# Fitting a minibinder to an Mrr domain

How does a small protein cover a surface that is partly greasy and partly charged? The target, a bacterial restriction endonuclease type IV Mrr domain-containing protein, offers strands and a neighbouring helix where leucine, isoleucine and methionine lie close to arginine and glutamate. Covering the nonpolar groups frees them from water, but covering a charge usually requires giving it a partner.

Target sequence: MGKGLEFQINQHNKRIRKELHKRLHAMDATEFEQFVGHRLLADLGFEDIEVTKRCKDGGIDVRGTLVVEEVIRIRMAVQVKKWKNNVGTETVQQVRGSLGTHEQGLIITTGDFSPRARAEAARPNAVPVALMNGEQLVAILADKQIGITRNSHDIFELVDADELADSSA

Starting binder, 71 residues: DESNFIDARNMMYVFKILAAEAGYGLSNEEVIEIADEFIESLKEQGKPEKVIKAAEKIRKRFEKKLEKEKQ

In silico complex, binder last:
């Protein structure tokens, strides 16, 4: 009984996440960059966020400082791709080449990354580049309740009949 | 203070942890392993104790999640 309800809830939530993902793909690219910069990254703890107005700045769309646990600081340069296809190695290399002194790279896409792009991003002899695909993006948005509203409801379940008969308070 | 800034390798740990907090990617056990690697890397780089303690705080959150998972 509760197993069937839980399954239905999970299936519903999967559909909602898929719908959010489709909405992200349908956004205007400029609006998507503003959304990522000013909504998502701010909620993740980025400070001093600058969203660039030109995609020609080596592909970097957002700069800022990520602050974690109020202490750890990371200078971030972020490329945002509204793209259904896999991001390839060339994009990883372009981001890496556009990093300023002590900046760390992040690529956020609504799609995914090719296996070779993932290997290139983590290559031991080069500055690593962090990758966030569309499923990760949607998961974070849902967790932060950006584009999705979370509702909580009580689920009543009967205890074992033996527990009713056992009144050993 | 520039000593509170971390490098790209350590940032990748942080982003994996952030994704896991949103319920994507890694199990709680896997996050604890990454947090241990993160903490070790920070110590090796001579980061201030407050930075190391911040990373340990992250690890502790996932220890608590793992304990709840086993209940």

All structures and binding outcomes here come from computational prediction, and none has been measured in an assay.

The binder meets the target with its N-terminal loop, three helices and the loop after helix 1. Every mutation is in the binder, and each mutant is compared with its parent, the best design up to that point.

## 1. Phe15Leu

How would Phe15Leu change the binder's predicted engagement with the target?

It leaves engagement about the same. In helix 1, Phe15 lies against target Leu66, Met76, Leu106 and Ala130, whereas the smaller leucine reaches only Ala130. Leucine keeps the position nonpolar, which may suffice, though the contacts do not explain why the lost packing costs so little. The parent stays.

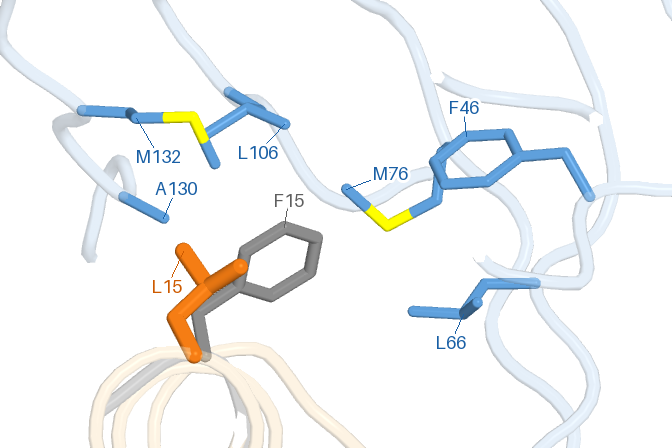
Phe15Leu near target Leu66, Met76, Leu106 and Ala130, with the old side chain grey, the new one orange and target residues blue. Throughout, dashed lines are the polar contacts of just the one model drawn; the text goes by what most predictions agree on, which may be fewer bonds.

## 2. Phe5Lys/Phe15Tyr

Is Phe5Lys/Phe15Tyr predicted to outperform the parent at binding?

No, it underperforms, and the mutant cannot be placed on the target with confidence. In the parent, loop residue Phe5 covers target Thr65, Arg73, Ile74 and Arg75. Lysine would bring a positive charge near those arginines, while Tyr15 would put a hydroxyl into a nonpolar patch. Either could be responsible, and neither is kept.

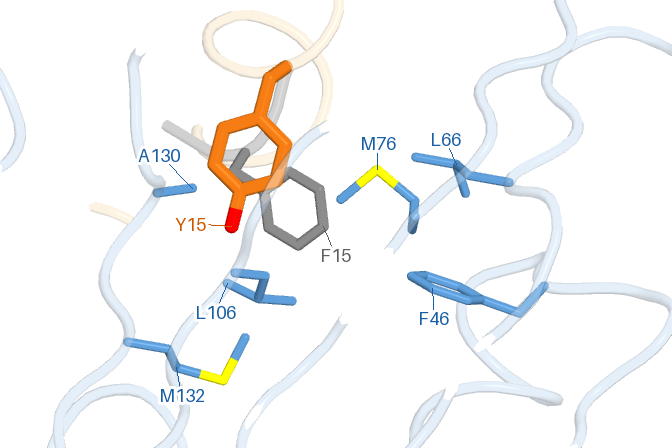
Phe15Tyr with target Leu66, Met76, Leu106 and Ala130.

## 3. Phe5Tyr

Is Phe5Tyr a gain-of-affinity mutation in the prediction?

Yes, predicted affinity improves. Tyrosine keeps the ring against target Arg73, Ile74 and Arg75, loses the contact with Thr65 and adds no hydrogen bond to the target. The contacts alone do not account for the gain, although a ring with a polar tip plausibly suits a surface lined with arginines. This mutant becomes the parent.

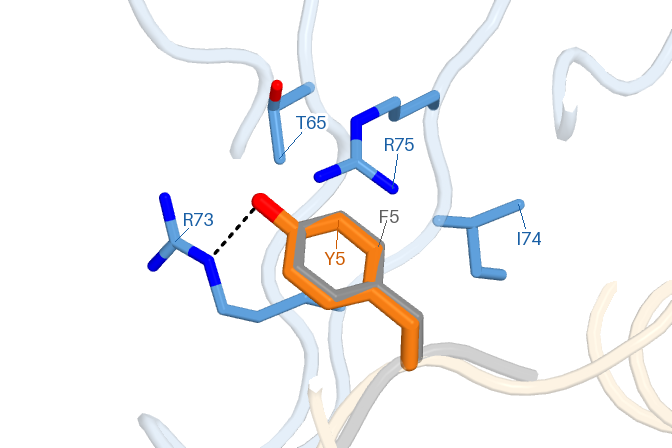
Phe5Tyr with target Thr65, Arg73, Ile74 and Arg75.

## 4. Ala22Phe/Ile58Tyr

What does Ala22Phe/Ile58Tyr do to the modelled binding?

It impairs binding. Ala22, in helix 1, sits against target Ala139, Ile140 and Asp143, but phenylalanine meets target Leu44 and Met132 instead. In helix 3, Tyr58 keeps the contact Ile58 made with target Glu69 and adds Val68.

Elsewhere, binder Tyr5 and Ile6 lose target Ile74, and the backbone of binder Ala8 loses its hydrogen bond to target Gln104. The added bulk may unseat the binder, but the two mutations cannot be judged separately. Both are dropped.

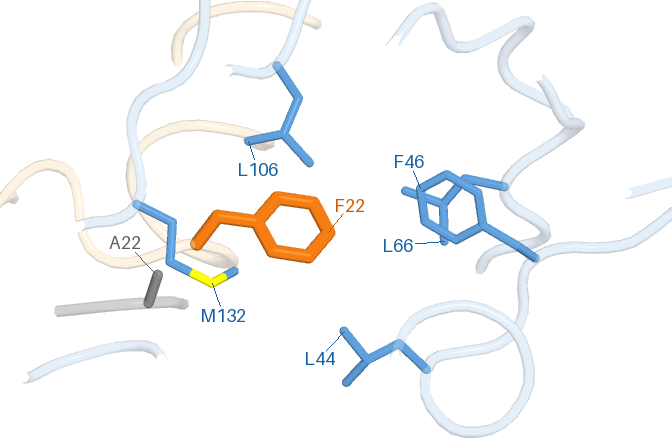
Ala22Phe near target Leu44 and Met132, with the old binder laid onto the new pose.

## 5. Tyr13Arg

Does Tyr13Arg favour or disfavour predicted binding to the target?

It favours binding by a large margin. Neither residue at this helix 1 position touches the target steadily, and the backbone hydrogen bond from binder Ala8 to target Gln104 is lost, so the contacts offer no explanation. Arginine generally suits helices and solvent better than tyrosine, and might act through the binder's own fold. Arg13 is carried forward.

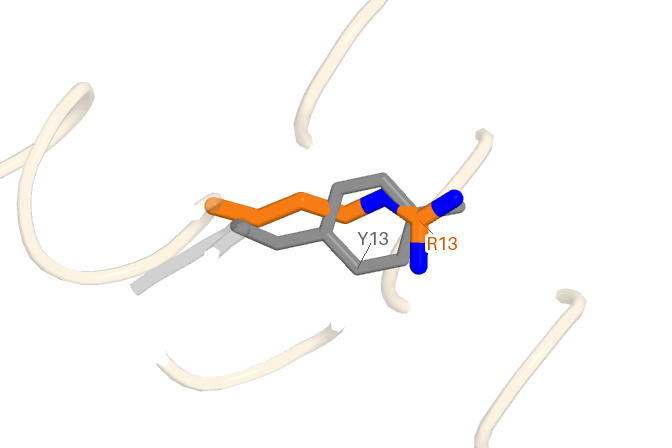
Tyr13Arg, with no target residue close enough to be drawn.

## 6. Leu18Arg/Ala22Ser

How would Leu18Arg/Ala22Ser change the computed engagement with the target?

It weakens engagement greatly. Leu18, in helix 1, only grazes target Leu66. Arg18 rests against target Leu44 and hydrogen-bonds to the backbone of Leu44 and Val67. Its own backbone bonds to target Lys144, as does Ser22, which gives up the alanine's contacts with target Ala139, Ile140 and Asp143.

The whole binder shifts. Binder Ile6, Ala8 and Met12 gain contacts, but Glu2 loses its salt bridge with target Arg75, and Asn4 and Tyr5 lose their hold on target Arg73. The new polar bonds apparently cannot repay the disruption, and the parent stands.

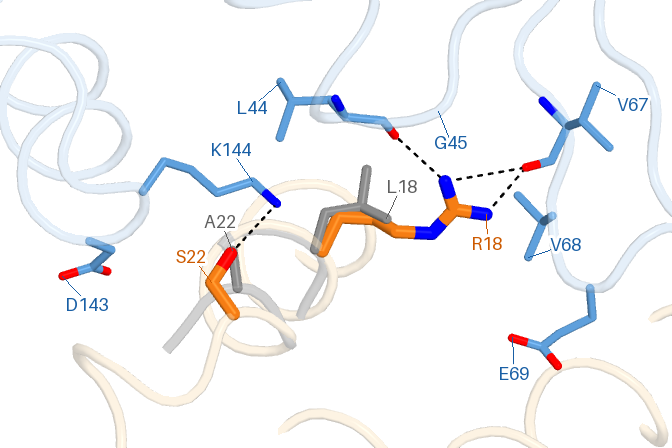
Leu18Arg/Ala22Ser near target Leu44, Val67, Asp143 and Lys144, with the old binder laid onto the new pose.

## 7. Tyr5His

Does Tyr5His outperform the parent in predicted binding?

No, it falls far short. Histidine still touches target Arg73 and Arg75 but no longer Ile74, and binder Met12 loses target Val129. The smaller, more polar ring probably covers this strand less well than a six-membered one. Tyr5 stays.

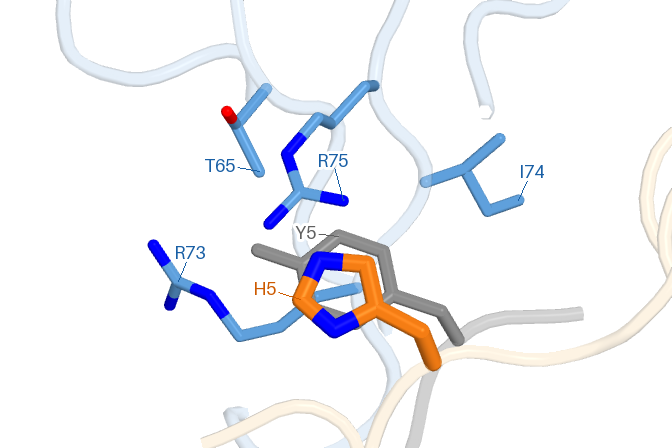
Tyr5His with target Thr65, Arg73, Ile74 and Arg75.

## 8. Tyr5Glu

Is Tyr5Glu expected to be a gain-of-affinity mutation?

No, it sharply reduces predicted affinity. Glu5 lies against target Arg73 and Arg75 and forms a salt bridge with Arg75, but binder Glu2 loses its own bridge to that residue. Position 5 and binder Val14 both lose target Ile74, and binder Met12 loses target Val129.

Hydrogen bonds appear between binder Asn4 and the target Val71 backbone, and between the binder Ala8 backbone and target Gln104. Even so, swapping one salt bridge for another seems a poor return for losing the ring. Tyrosine is retained.

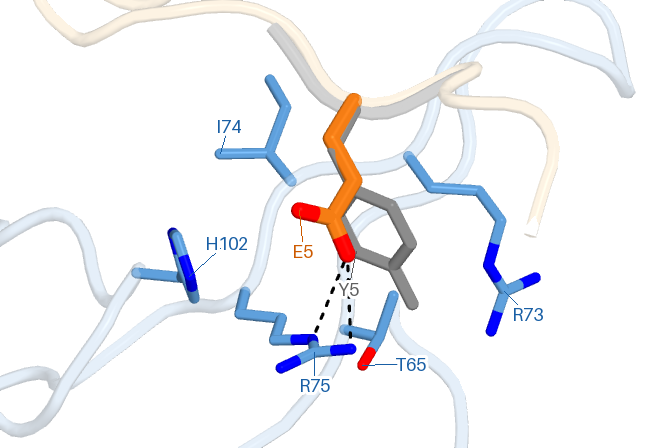
Tyr5Glu with target Arg73, Ile74, Arg75 and His102.

## 9. Val51Ala

What does Val51Ala do to the binder's predicted binding?

It impairs binding. Val51, in helix 3, presses against target Val71, while alanine only brushes Val71 and Ile72. The loss of this small hydrophobic contact may matter in this parent, which keeps its valine.

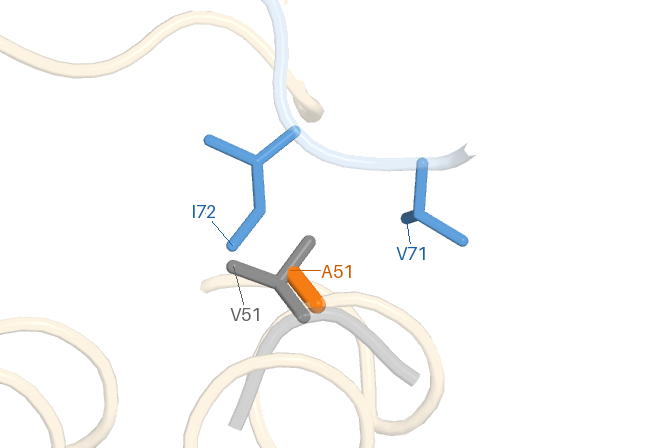
Val51Ala with target Val71 and Ile72.

## 10. Ala19Tyr/Lys57Arg

Does Ala19Tyr/Lys57Arg favour or disfavour binding in the model?

It favours binding. Ala19, in helix 1, scarcely reaches target Gln136. Tyrosine spans target Met132, Gln136 and Ile140 and hydrogen-bonds to the backbone of Leu131, using both its ring and its polar tip. In helix 3, Lys57 only skims target Glu69, whereas arginine forms a salt bridge with it and bonds to its backbone. Binder Tyr24 also gains contact with target Ala139.

Both mutations appear to fill unused space with suitable chemistry, so neither can take sole credit. They enter the parent together.

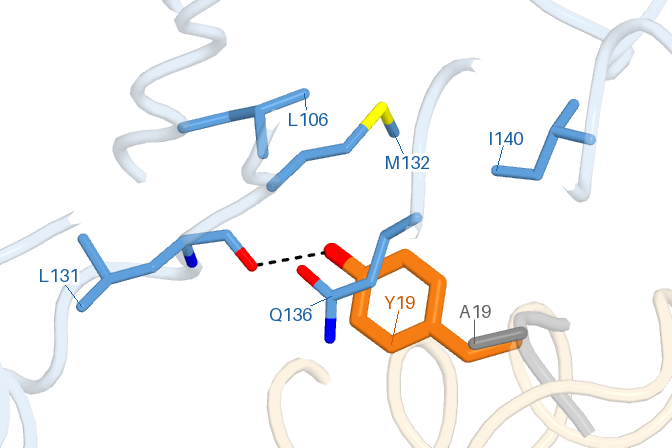
Ala19Tyr with target Leu131, Met132, Gln136 and Ile140.

## 11. Arg9Tyr

How would Arg9Tyr change the modelled engagement with the target?

It weakens engagement greatly. Arg9, in helix 1, hydrogen-bonds to the backbone of target Ala126 and lies against Pro128, and tyrosine does the same. The contacts therefore leave the drop unexplained, though arginine's charge or flexibility may matter. Arg9 remains.

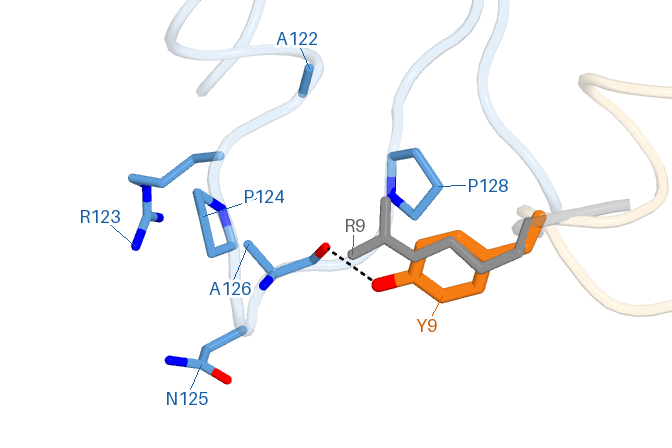
Arg9Tyr beside the target stretch from Ala122 to Pro128, including Ala126.

## 12. Phe38Met/Arg57Leu

Is Phe38Met/Arg57Leu predicted to outperform the parent?

No, they perform about alike. Phe38, in helix 2, touches target Ile72, but methionine makes no lasting contact with the target. Leu57 gives up the salt bridge and backbone hydrogen bond with target Glu69, which it hardly reaches.

Unless the mutations offset each other, these contacts contribute little. That hints that Tyr19 supplied more of the earlier gain than Arg57, without proving it. The parent is unchanged.

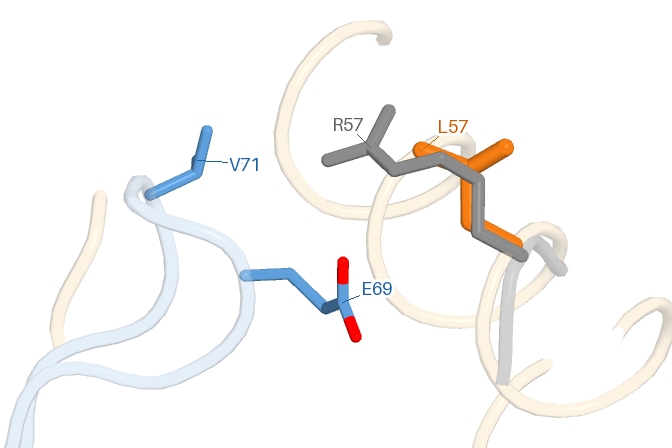
Arg57Leu with target Glu69 and Val71.

## 13. Ala22Val/Ala55Asp

Does Ala22Val/Ala55Asp give a computed gain in affinity?

No, predicted affinity falls steeply, and no reliable binding arrangement emerges. Valine adds a branched side chain where Ala22 fits against target Ala139, Ile140 and Asp143. Aspartate adds a charge in helix 3 where Ala55 lightly touches the nonpolar target Ile72. Crowding or a poorly hydrated charge could each explain the result, and both alanines stay.

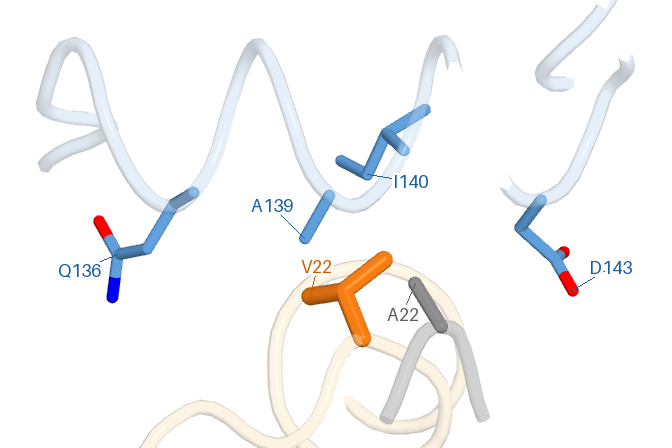
Ala22Val near target Gln136, Ala139, Ile140 and Asp143, with the mutant laid onto the parent's pose.

## 14. Tyr24Ile

What is Tyr24Ile expected to do to binding?

It leaves predicted binding essentially unchanged. From the loop after helix 1, Tyr24 covers target Glu135, Gln136 and Ala139 and hydrogen-bonds to Glu135. Isoleucine keeps the packing without that bond, while the backbone of binder Ile6 gains a bond to target Gln104. The tyrosine hydroxyl seems dispensable, but with no gain the parent stays.

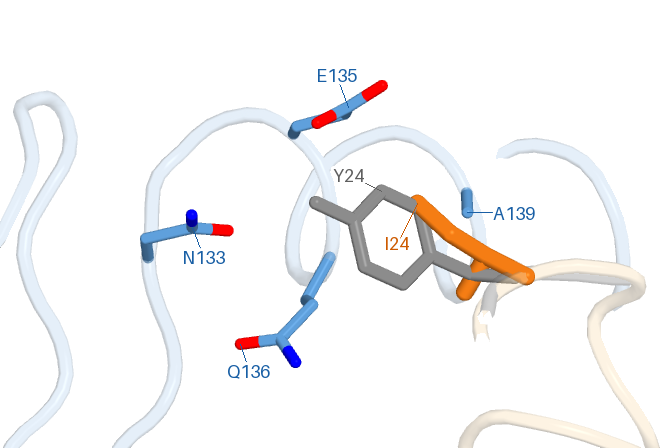
Tyr24Ile with target Asn133, Glu135, Gln136 and Ala139.

## 15. Val51Ala

With Tyr19 and Arg57 now in the parent, does Val51Ala favour or disfavour predicted binding?

It does neither. Alanine again trades firm packing on target Val71 for a glancing touch of Val71 and Ile72, but this time binder Asn4 picks up contact with Val71. That contact, or the additions at 19 and 57, may cushion the loss. A mutation's predicted effect can evidently vary with its parent. Val51 is kept.

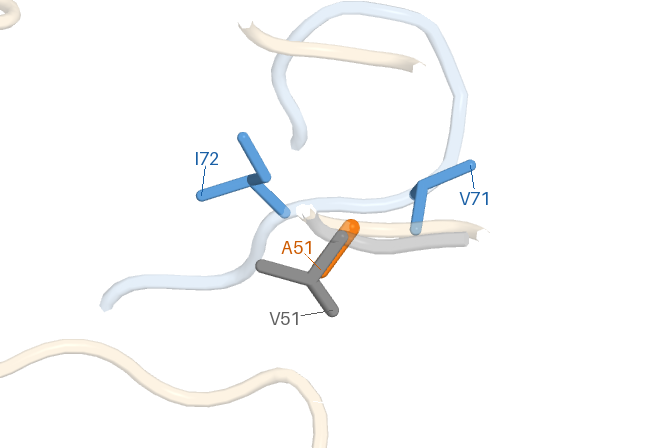
Val51Ala with target Val71 and Ile72.

## 16. Tyr24Leu

How would Tyr24Leu change the predicted engagement with the target?

It leaves engagement much as it was. Like isoleucine, leucine covers target Glu135, Gln136 and Ala139 without hydrogen-bonding to Glu135. Together these mutants suggest that the bond adds little, perhaps because water can satisfy the glutamate just as well. The parent keeps Tyr24.

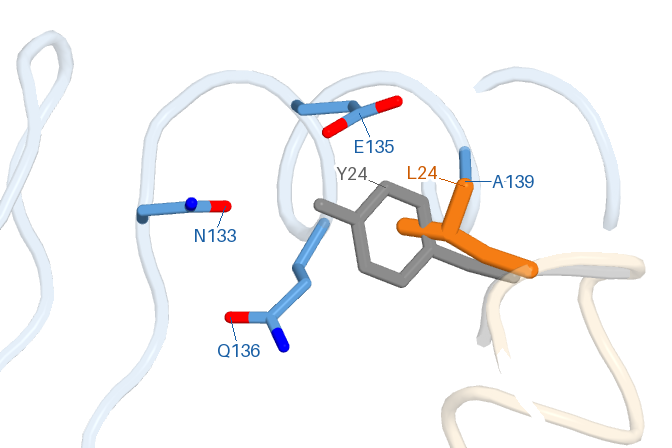
Tyr24Leu with target Asn133, Glu135, Gln136 and Ala139.

## The best design

The best design overall carries Phe5Tyr/Tyr13Arg/Ala19Tyr/Lys57Arg. It is predicted to bind far better than the starting binder, and its interface is modelled with confidence.

Final sequence: DESNYIDARNMMRVFKILYAEAGYGLSNEEVIEIADEFIESLKEQGKPEKVIKAAERIRKRFEKKLEKEKQ

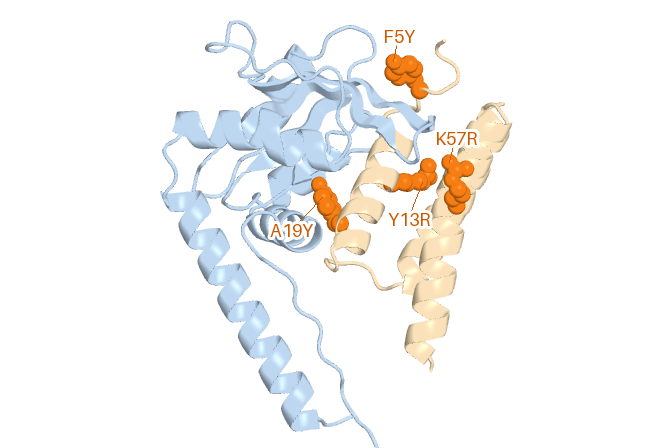
The whole final complex, with the target pale blue, the binder pale orange and the side chains that differ from the start as orange spheres.

## What this target wants from a binder

The predictions favour an N-terminal loop held along the target strand from Ile72 to Arg75. Binder Asn4 and Ile6 pair with the backbone of target Arg73, and binder Glu2 bridges to target Arg75. Position 5 does best with a large aromatic ring that also reaches target Ile74: tyrosine beats phenylalanine, while histidine and glutamate fare far worse.

In helix 1, binder Met11, Met12, Val14 and Phe15 form a nonpolar face against target residues including Ile74, Leu106 and Ala130, with leucine tolerated at 15. Arginine is strongly favoured over tyrosine at 9 and 13, for reasons the contacts do not reveal. Tyrosine at 19, introduced alongside Arg57, reaches target Met132 and Ile140. Alanine is the safest choice at 22, although every replacement came with a second mutation.

The edges appear more forgiving. Position 24 accepts tyrosine, isoleucine or leucine, positions 38 and 57 tolerate methionine and leucine together, and valine at 51 is helpful or neutral depending on the parent.

The predictions argue against trading the ring at 5 for a charge, and, less conclusively, against enlarging 22 or putting charges at the nonpolar positions 18 and 55. New hydrogen bonds and salt bridges are best avoided when they cost the binder its packing or its hold on the target strand.